A binder for this site on YhbS, a predicted bacterial N-acetyltransferase, faces two kinds of chemistry at once. The target's strands present hydrophobic side chains, while the loops around them carry acidic residues and exposed backbone. Covering the first kind of surface is generally favorable, but taking water away from the second has a cost unless new partners are supplied.

Target sequence: MIIIKSNDIHLIEILAWLEREERESGEGFNCNHEIIRDSLQKGEVFCAVAGTEVVGFVVHNRKSVGASIDILEVKPEHRRRGIGKLLALDAIKRLFASGAEFITVECAPRRSEPFWRDLGFLPTGEPRRSIWENPRLILVDEG

Starting design, an 89-residue minibinder: MEEYRRRLVAALRAGESPEAIGAILREYMEAGATIADLIELIAEALREVPSQPRLMKDAIAAAFEQDPRYRQLYNTARRWFRSQPEWQQ

Predicted structure:
């Protein structure tokens, strides 16, 4: 398995994969497709590939000072094999190497919070505006 | 964020008090800004007014240090600010 910058062929597979999950779960979100496509055009989508199969992907958003990791997904049949952690660690390394001074995530669903906390992310400390808000976490590059 | 940036830059250029500048930072947070938005705002303002990193540091403290609701945000913002070598003069 390798992690590489996504191309248009990977994008087709990602979108087909997400569409299948929407049909099976009943959850649909058309704007994710546009976000992923736009991010790919900026070079901000990376895939975990096993042979020729995309088994996971990450989408990030680099700004002037910081970055966010917006989407991290692993195919259901490939989960619990550390692929998500590898994708996250690779994205963190690349973003900091590019000069990002911090990285933020939103833990959606909430149960993903321990995954990010284990990678060193901490609460942002923003005042809560609703008890329904997903946790937001931040990792500061110290050096 | 453009209006907050203009107000912040003007206040830094004028050498206004840490309290006055900190009030701008607090207004931004109260308006719904994230810590990422706050950091981008601070960095952009210091890029335009690079002579005033000490004043900005004092303003961040004035805005957040004494308010328990912001204690963790202050610690994060301070840690980020201290990691910027060009501003440790």
């Amino acid at each position: 398995m390798i992690i590489i910058k996504s191309n248009d062929i990977h994008l087709i597979e990602i979108l087909a994969w997400l569409e299948r999950e929407e049909r099976e779960s009943g959850e649909g979100f058309n704007c994710n497709h546009e976000i992923i496509r736009d991010s790919l055009q900026k070079g901000e989508v990376f895939c975990a590939v096993a042979g020729t199969e995309v088994v996971g992907f990450v989408v990030h958003n680099r700004k002037s000072v910081g970055a966010s990791i917006d989407i991290l997904e692993v195919k259901p049949e490939h989960r619990r094999r550390g692929i998500g952690k590898l994708l996250a660690l690779d994205a963190i390394k690349r973003l900091f190497a590019s000069g990002a001074e911090f990285i933020t995530v939103e833990c959606a669903p909430r149960r993903s919070e321990p995954f990010w906390r284990d990678l060193g992310f901490l609460p942002t400390g923003e005042p809560r505006r609703s008890i329904w808000e997903n946790p937001r976490l931040i990792l500061v590059d110290e050096g | 964020m453009e209006e907050y940036r203009r107000r912040l830059v003007a206040a830094l250029r004028a050498g206004e008090s840490p309290e006055a500048i900190g009030a701008i930072l607090r207004e931004y947070m109260e308006a719904g800004a994230t810590i990422a938005d706050l950091i981008e705002l601070i960095a952009e303002a210091l890029r335009e007014v690079p002579s005033q990193p000490r004043l900005m540091k004092d303003a961040i403290a004035a805005a957040f240090e004494q308010d328990p609701r912001y204690r963790q945000l202050y610690n994060t913002a301070r840690r980020w600010f201290r990691s910027q070598p060009e501003w440790q003069q």

All structures here are computed, and the effect of each substitution is inferred from the predicted interface rather than measured.

At the start, binder helix 3 lies against the target's F102, its S64–G66 loop, and its T124 and E126. Binder helix 5 meets the target's P123–E126 stretch and reaches across to target I138, V140, E142 and E101. Each step makes one substitution in the best binder so far, which I call the template.

Step 1 is E40F, in helix 3. The glutamate rests against target S64 and V65 and hydrogen bonds to the backbone of V65 and G66. Predicted binding is sharply reduced. The variant cannot be placed reliably on the target, so there are no new contacts to read, but a large, rigid ring may fit poorly against this loop. E40 stays.

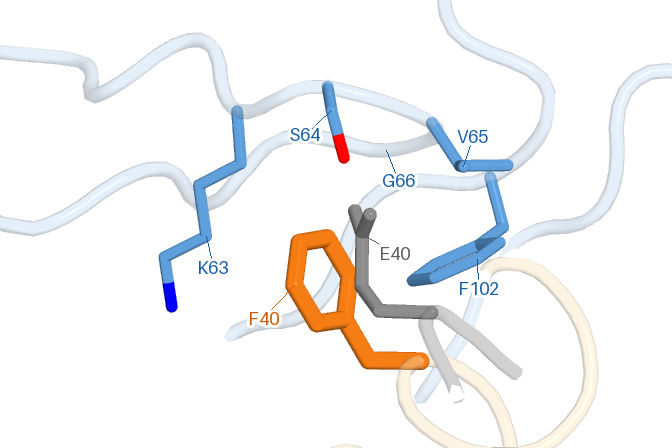
E40F beside target K63, S64, V65, G66 and F102, with the old side chain in gray, the new one in orange and target residues in blue. Dashes in these pictures mark polar contacts in a single prediction; the discussion ignores those that don't recur across predictions.

Step 2, E86R, changes a loop residue near the binder's C-terminus that has no consistent contact with the target. This is expected to help a great deal. R86 forms a salt bridge with target E101, while binder Q84 trades its hydrogen bond to E101 for simple contact and binder W80 loses touch with target V65. Replacing a negative charge with a positive one near an acidic residue probably outweighs those losses. The variant becomes the template.

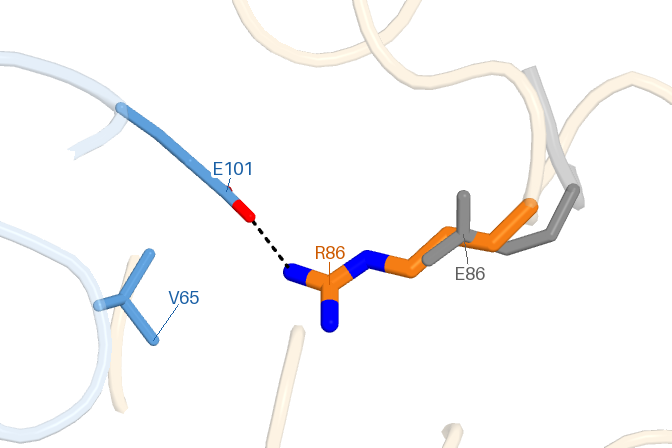
E86R, shown with target V65 and E101.

Step 3 tries I35K in helix 3, where the isoleucine sits against target T124 and E126 and its backbone hydrogen bonds to E126. The substitution is expected to hurt badly, and no dependable binding arrangement emerges. Lysine might look like a partner for E126, but the position is probably too enclosed for a charged group, which is costly to remove from water. The template keeps I35.

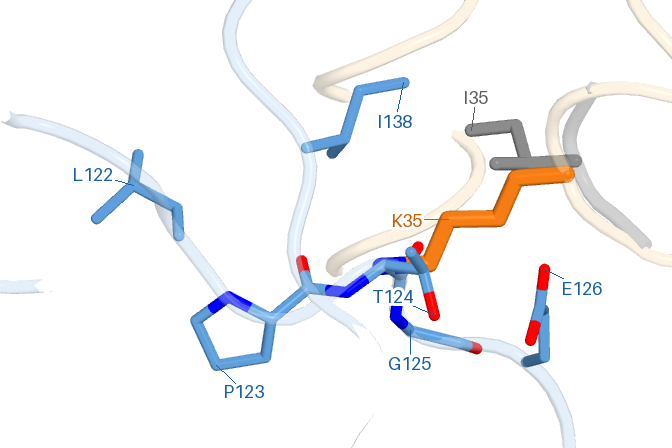
I35K, overlaid on the template's pose, with target L122 through E126 and I138.

In step 4, V49A trims a binder loop residue that makes no lasting contact with YhbS. Predicted binding is unchanged. The alanine makes none either, so the position seems to lie outside the interface, and the substitution is not carried forward.

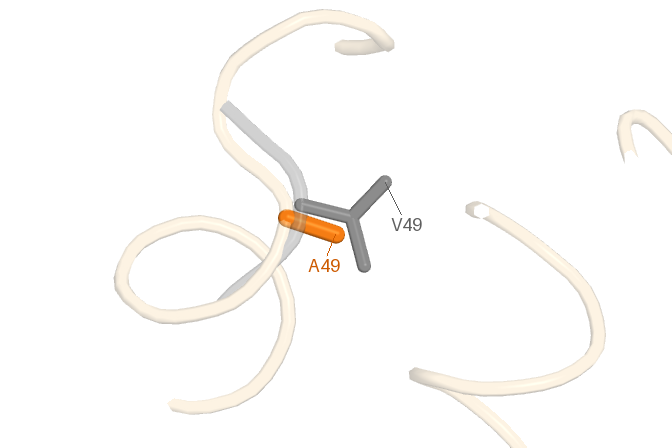
V49A, with no target residue near enough to be drawn.

Step 5 is T34N, in the loop just before helix 3, where the threonine touches target E126. This leaves predicted binding about where it was. The asparagine lies against target R136 instead, plausibly an even exchange for a small polar residue. T34 remains.

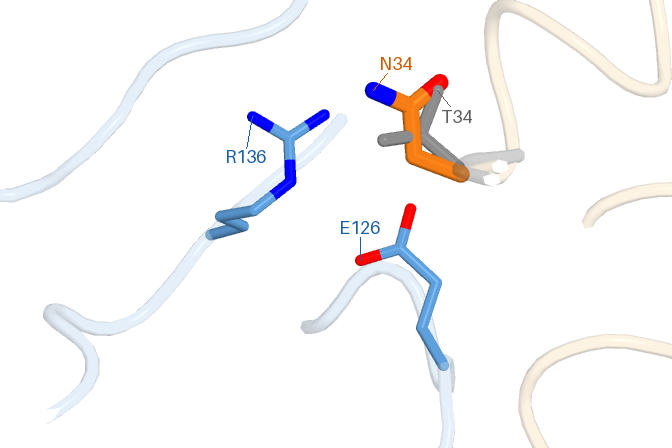
T34N with target E126 and R136.

Step 6, E40L, returns to the glutamate that hydrogen bonds to the backbone of target V65 and G66. The result is a large reduction in predicted binding, and the template stands. Leucine touches V65 but gives up the hydrogen bonds and the contact with target S64. As with phenylalanine, a wide nonpolar group may be awkward beside this polar backbone, although this step cannot separate shape from lost bonding.

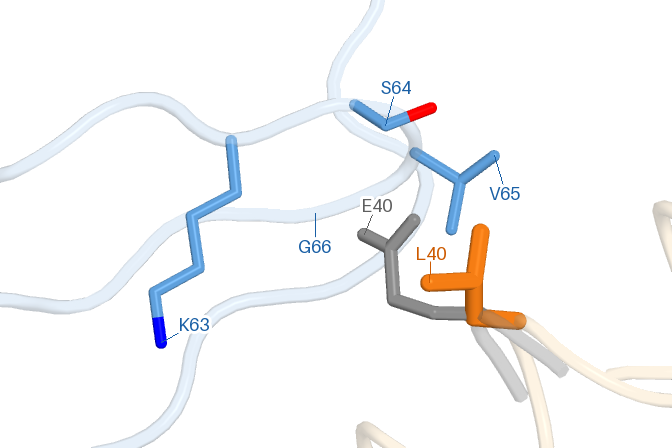
E40L next to the target loop from K63 to G66.

Step 7 makes T76N in helix 5, where the threonine leans on target I138. Predicted binding is improved. The asparagine keeps that contact and adds hydrogen bonds to the backbone of target P123 and T124. Its amide extends farther than threonine's hydroxyl, which likely lets it satisfy backbone groups that were out of reach. The template is now E86R+T76N.

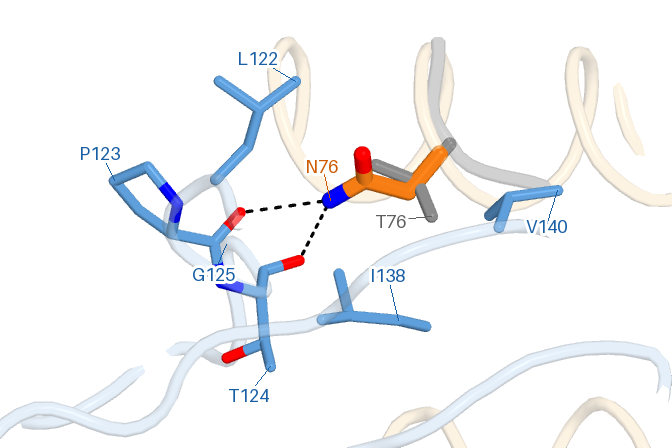
T76N among target L122 through G125, I138 and V140.

Step 8, A36I, enlarges a helix 3 alanine that sits against target F102. The change is expected to hurt, and it is dropped. Isoleucine reaches target K63 and T104 as well as F102, and binder E40 gains a hydrogen bond to the target's S64 backbone, but binder L73 loses target E126. The extra bulk may shift the binder on the surface, a reminder that more contacts need not mean a better fit.

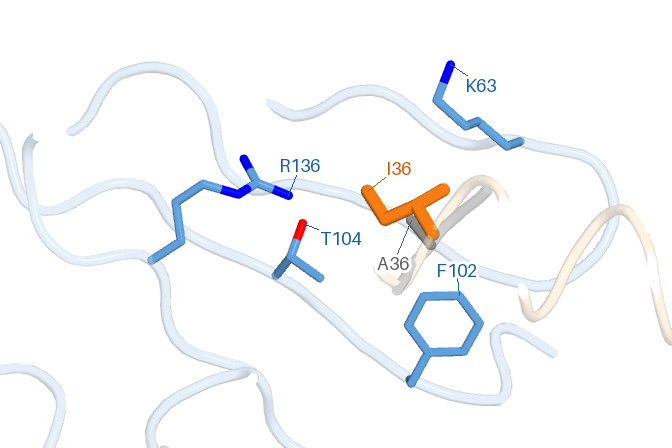
A36I with target K63, F102, T104 and R136.

Step 9 is E40M, again replacing the glutamate that lies along target S64–G66. Predicted binding is essentially unchanged, so E40 stays. Methionine lacks the hydrogen bonds but touches target K63 and S64, and binder A43 settles against target V65. Those bonds therefore look dispensable here, and a flexible, unbranched chain may fit where leucine and phenylalanine do not. However, those two were tested before T76N, which could also make this template more forgiving.

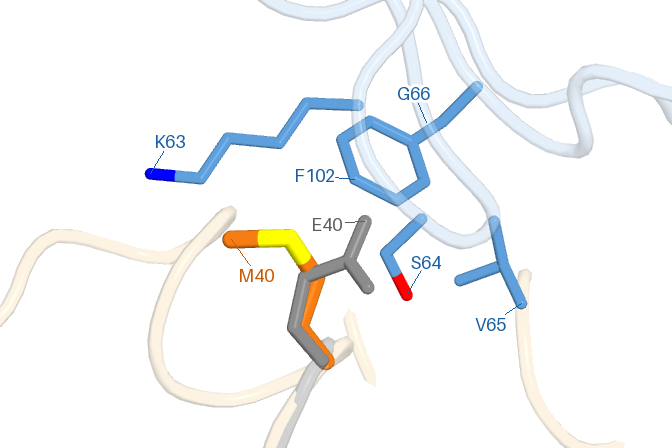
E40M alongside target K63 through G66 and F102.

Step 10 puts I39S into helix 3, at another residue in contact with target F102. Predicted binding is greatly reduced, with no trustworthy placement of the binder. A small hydroxyl side chain probably cannot cover the aromatic ring as isoleucine does, which suggests that this hydrophobic contact is an anchor. I39 is retained.

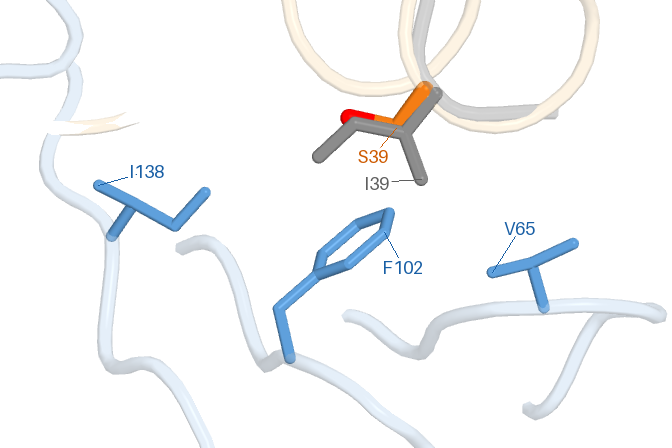
I39S with target V65, F102 and I138.

Step 11, A43G, removes a helix 3 methyl group that only grazes target V65. It is expected neither to help nor to hurt, and is not kept. Glycine stays at the fringe of V65. Binder E40 gains a hydrogen bond to the backbone of target S64 and binder R47 also bonds to that serine, while binder T34 loses a contact it has by now acquired with target R136. The methyl itself seems to contribute little.

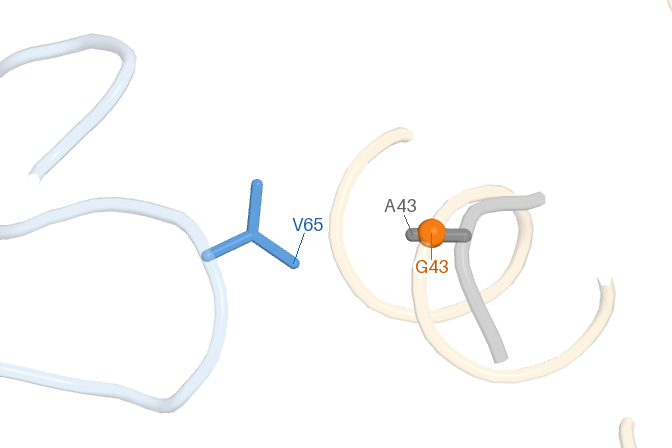
A43G near target V65.

Step 12 is I35V. In the current template, the isoleucine contacts target T124 and I138, with its backbone bonded to target E126. Predicted binding holds steady. Valine keeps T124 and the backbone bond but no longer reaches I138, and binder T34 loses target R136. Set beside the lysine result, this suggests that nonpolar character matters more here than exact size. The template keeps isoleucine.

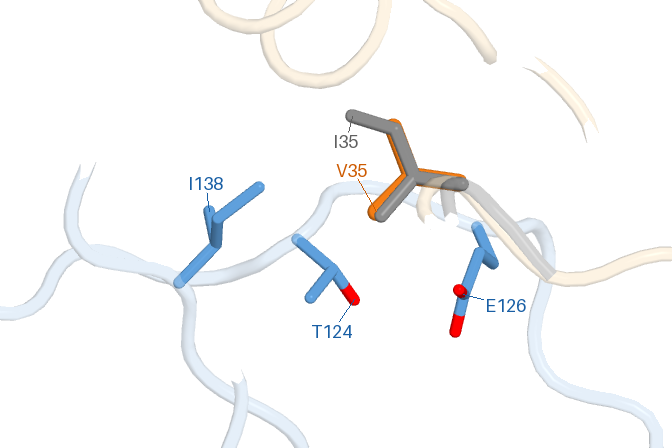
I35V with target T124, E126 and I138.

In step 13, M29A shortens a helix 2 residue that now just brushes target E126 and P127. There is no real change in predicted binding. Alanine has no regular target contact, and binder T34 again parts from target R136. The methionine appears too peripheral to matter much, and it is left in place.

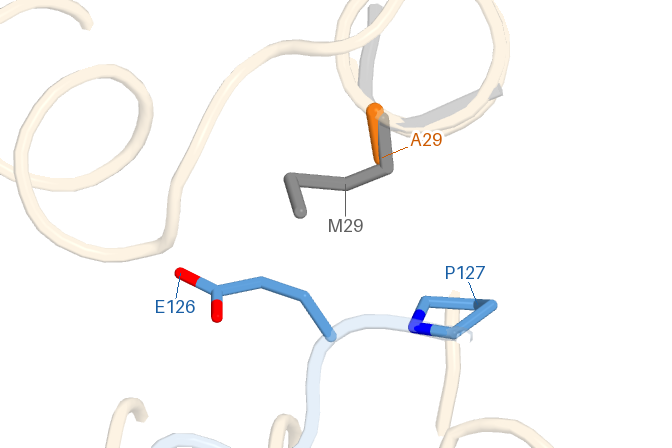
M29A beside target E126 and P127.

Step 14, E40D, keeps the charge but shortens the side chain that bonds to the target's V65 and G66 backbone. Predicted binding comes out about the same. Aspartate only skims target S64 and V65, while binder I39 picks up V65 and binder L73 loses target E126. This is further evidence that the template can manage without the glutamate's hydrogen bonds, though aspartate is not adopted.

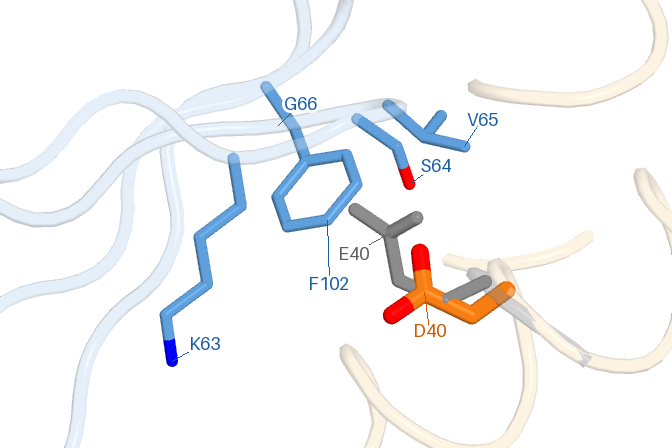
E40D with target K63 through G66 and F102.

Step 15 is T34V, at the loop threonine that lies against target E126 and R136. Predicted binding is unaffected. Valine has nearly the same shape and keeps the same neighbors, so the hydroxyl is probably unimportant. The template is left as it is.

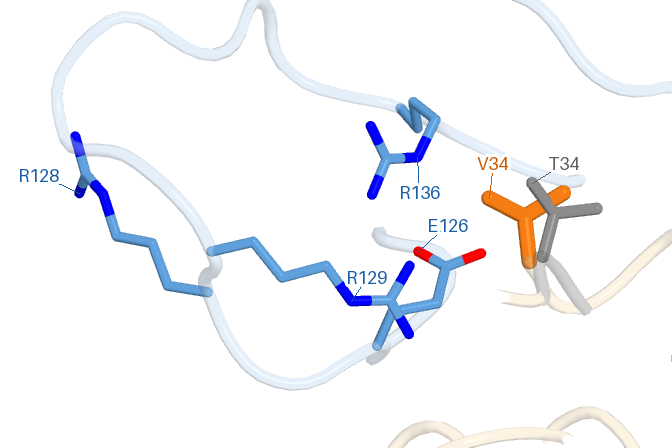
T34V among target E126, R128, R129 and R136.

Step 16, E40K, reverses the charge of the glutamate facing target S64–G66. Predicted binding is little changed, and E40 remains. Lysine makes only glancing contact with S64 and V65, and binder L73 loses target E126. With acidic, neutral and basic residues all tolerated on this template, charge is unlikely to be what this position selects for.

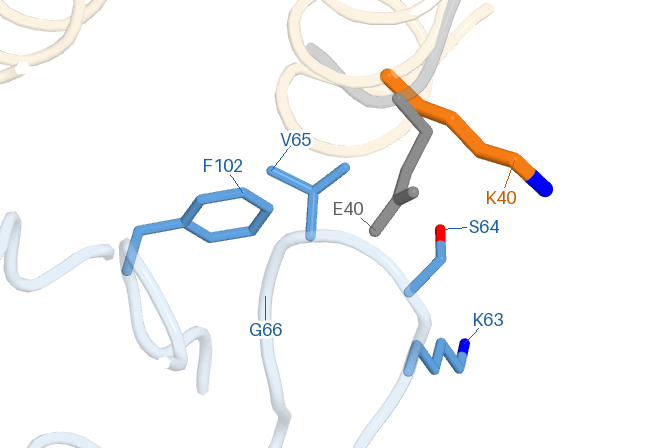
E40K beside target K63 through G66 and F102.

Step 17 tries T34E, replacing the threonine that touches both the acidic E126 and the basic R136 of the target. No gain or loss in binding is expected. The glutamate contacts both and forms a salt bridge with R136, but also brings its charge close to E126. Attraction and repulsion may roughly cancel, and T34 is kept.

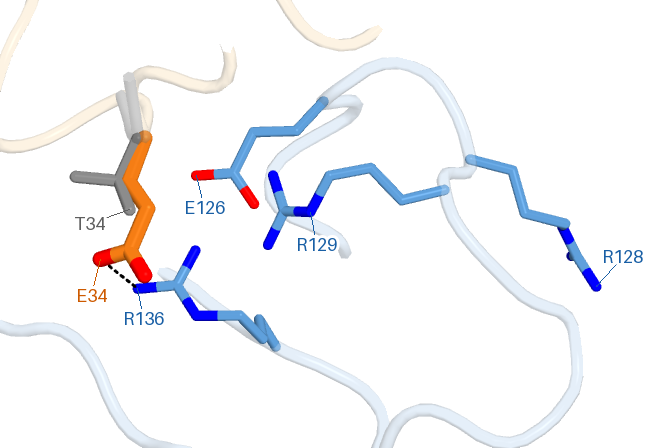
T34E with target E126, R128, R129 and R136.

Step 18 is R69H, at a binder loop residue in marginal contact with target G125. Predicted binding stays level with the template, which is retained. Histidine is just as marginal, and binder L73 loses target E126. Neither side chain seems engaged enough to make a difference.

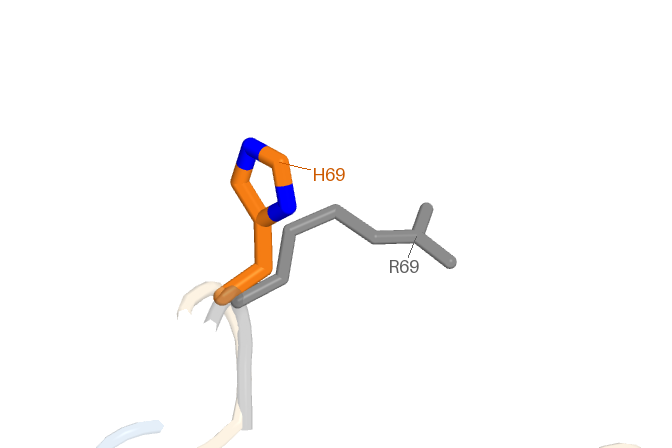
R69H, with no target residue close enough to appear.

The best design overall is E86R+T76N, with predicted binding greatly improved over the start and a confidently modelled interface.

Final sequence: MEEYRRRLVAALRAGESPEAIGAILREYMEAGATIADLIELIAEALREVPSQPRLMKDAIAAAFEQDPRYRQLYNNARRWFRSQPRWQQ

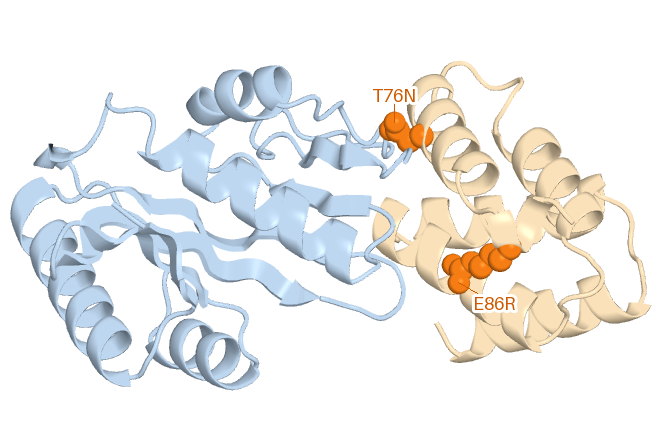
The whole final complex, with the target in pale blue, the binder in pale orange and the E86R and T76N side chains as orange spheres.

For this target, the predictions favor a nonpolar core on binder helix 3. Position 35 wants isoleucine or valine against target T124, with its backbone bonded to target E126. Over target F102, the favored pairing is a substantial hydrophobic residue such as isoleucine at binder position 39 and a small one such as alanine at 36. Lysine at 35 and serine at 39 are expected to hurt severely, and isoleucine at 36 to hurt less.

Around that core, the predicted gains come from polar groups with specific partners: asparagine at binder position 76 for the backbone of target P123 and T124, and arginine at 86 for target E101. A salt bridge that also brings like charges together, as with glutamate at binder position 34, offers no predicted benefit. Binder Y70, Q72, L73, R79, W80 and Q84 complete the modelled interface, including a salt bridge from R79 to target E142, but their preferences are untested.

At binder position 40, the predictions accept glutamate, aspartate, methionine or lysine and disfavor leucine and phenylalanine, with the caveat that those two were tried on earlier templates. Binder positions 29, 34, 43, 49 and 69 tolerate the substitutions tried without any expected gain in binding.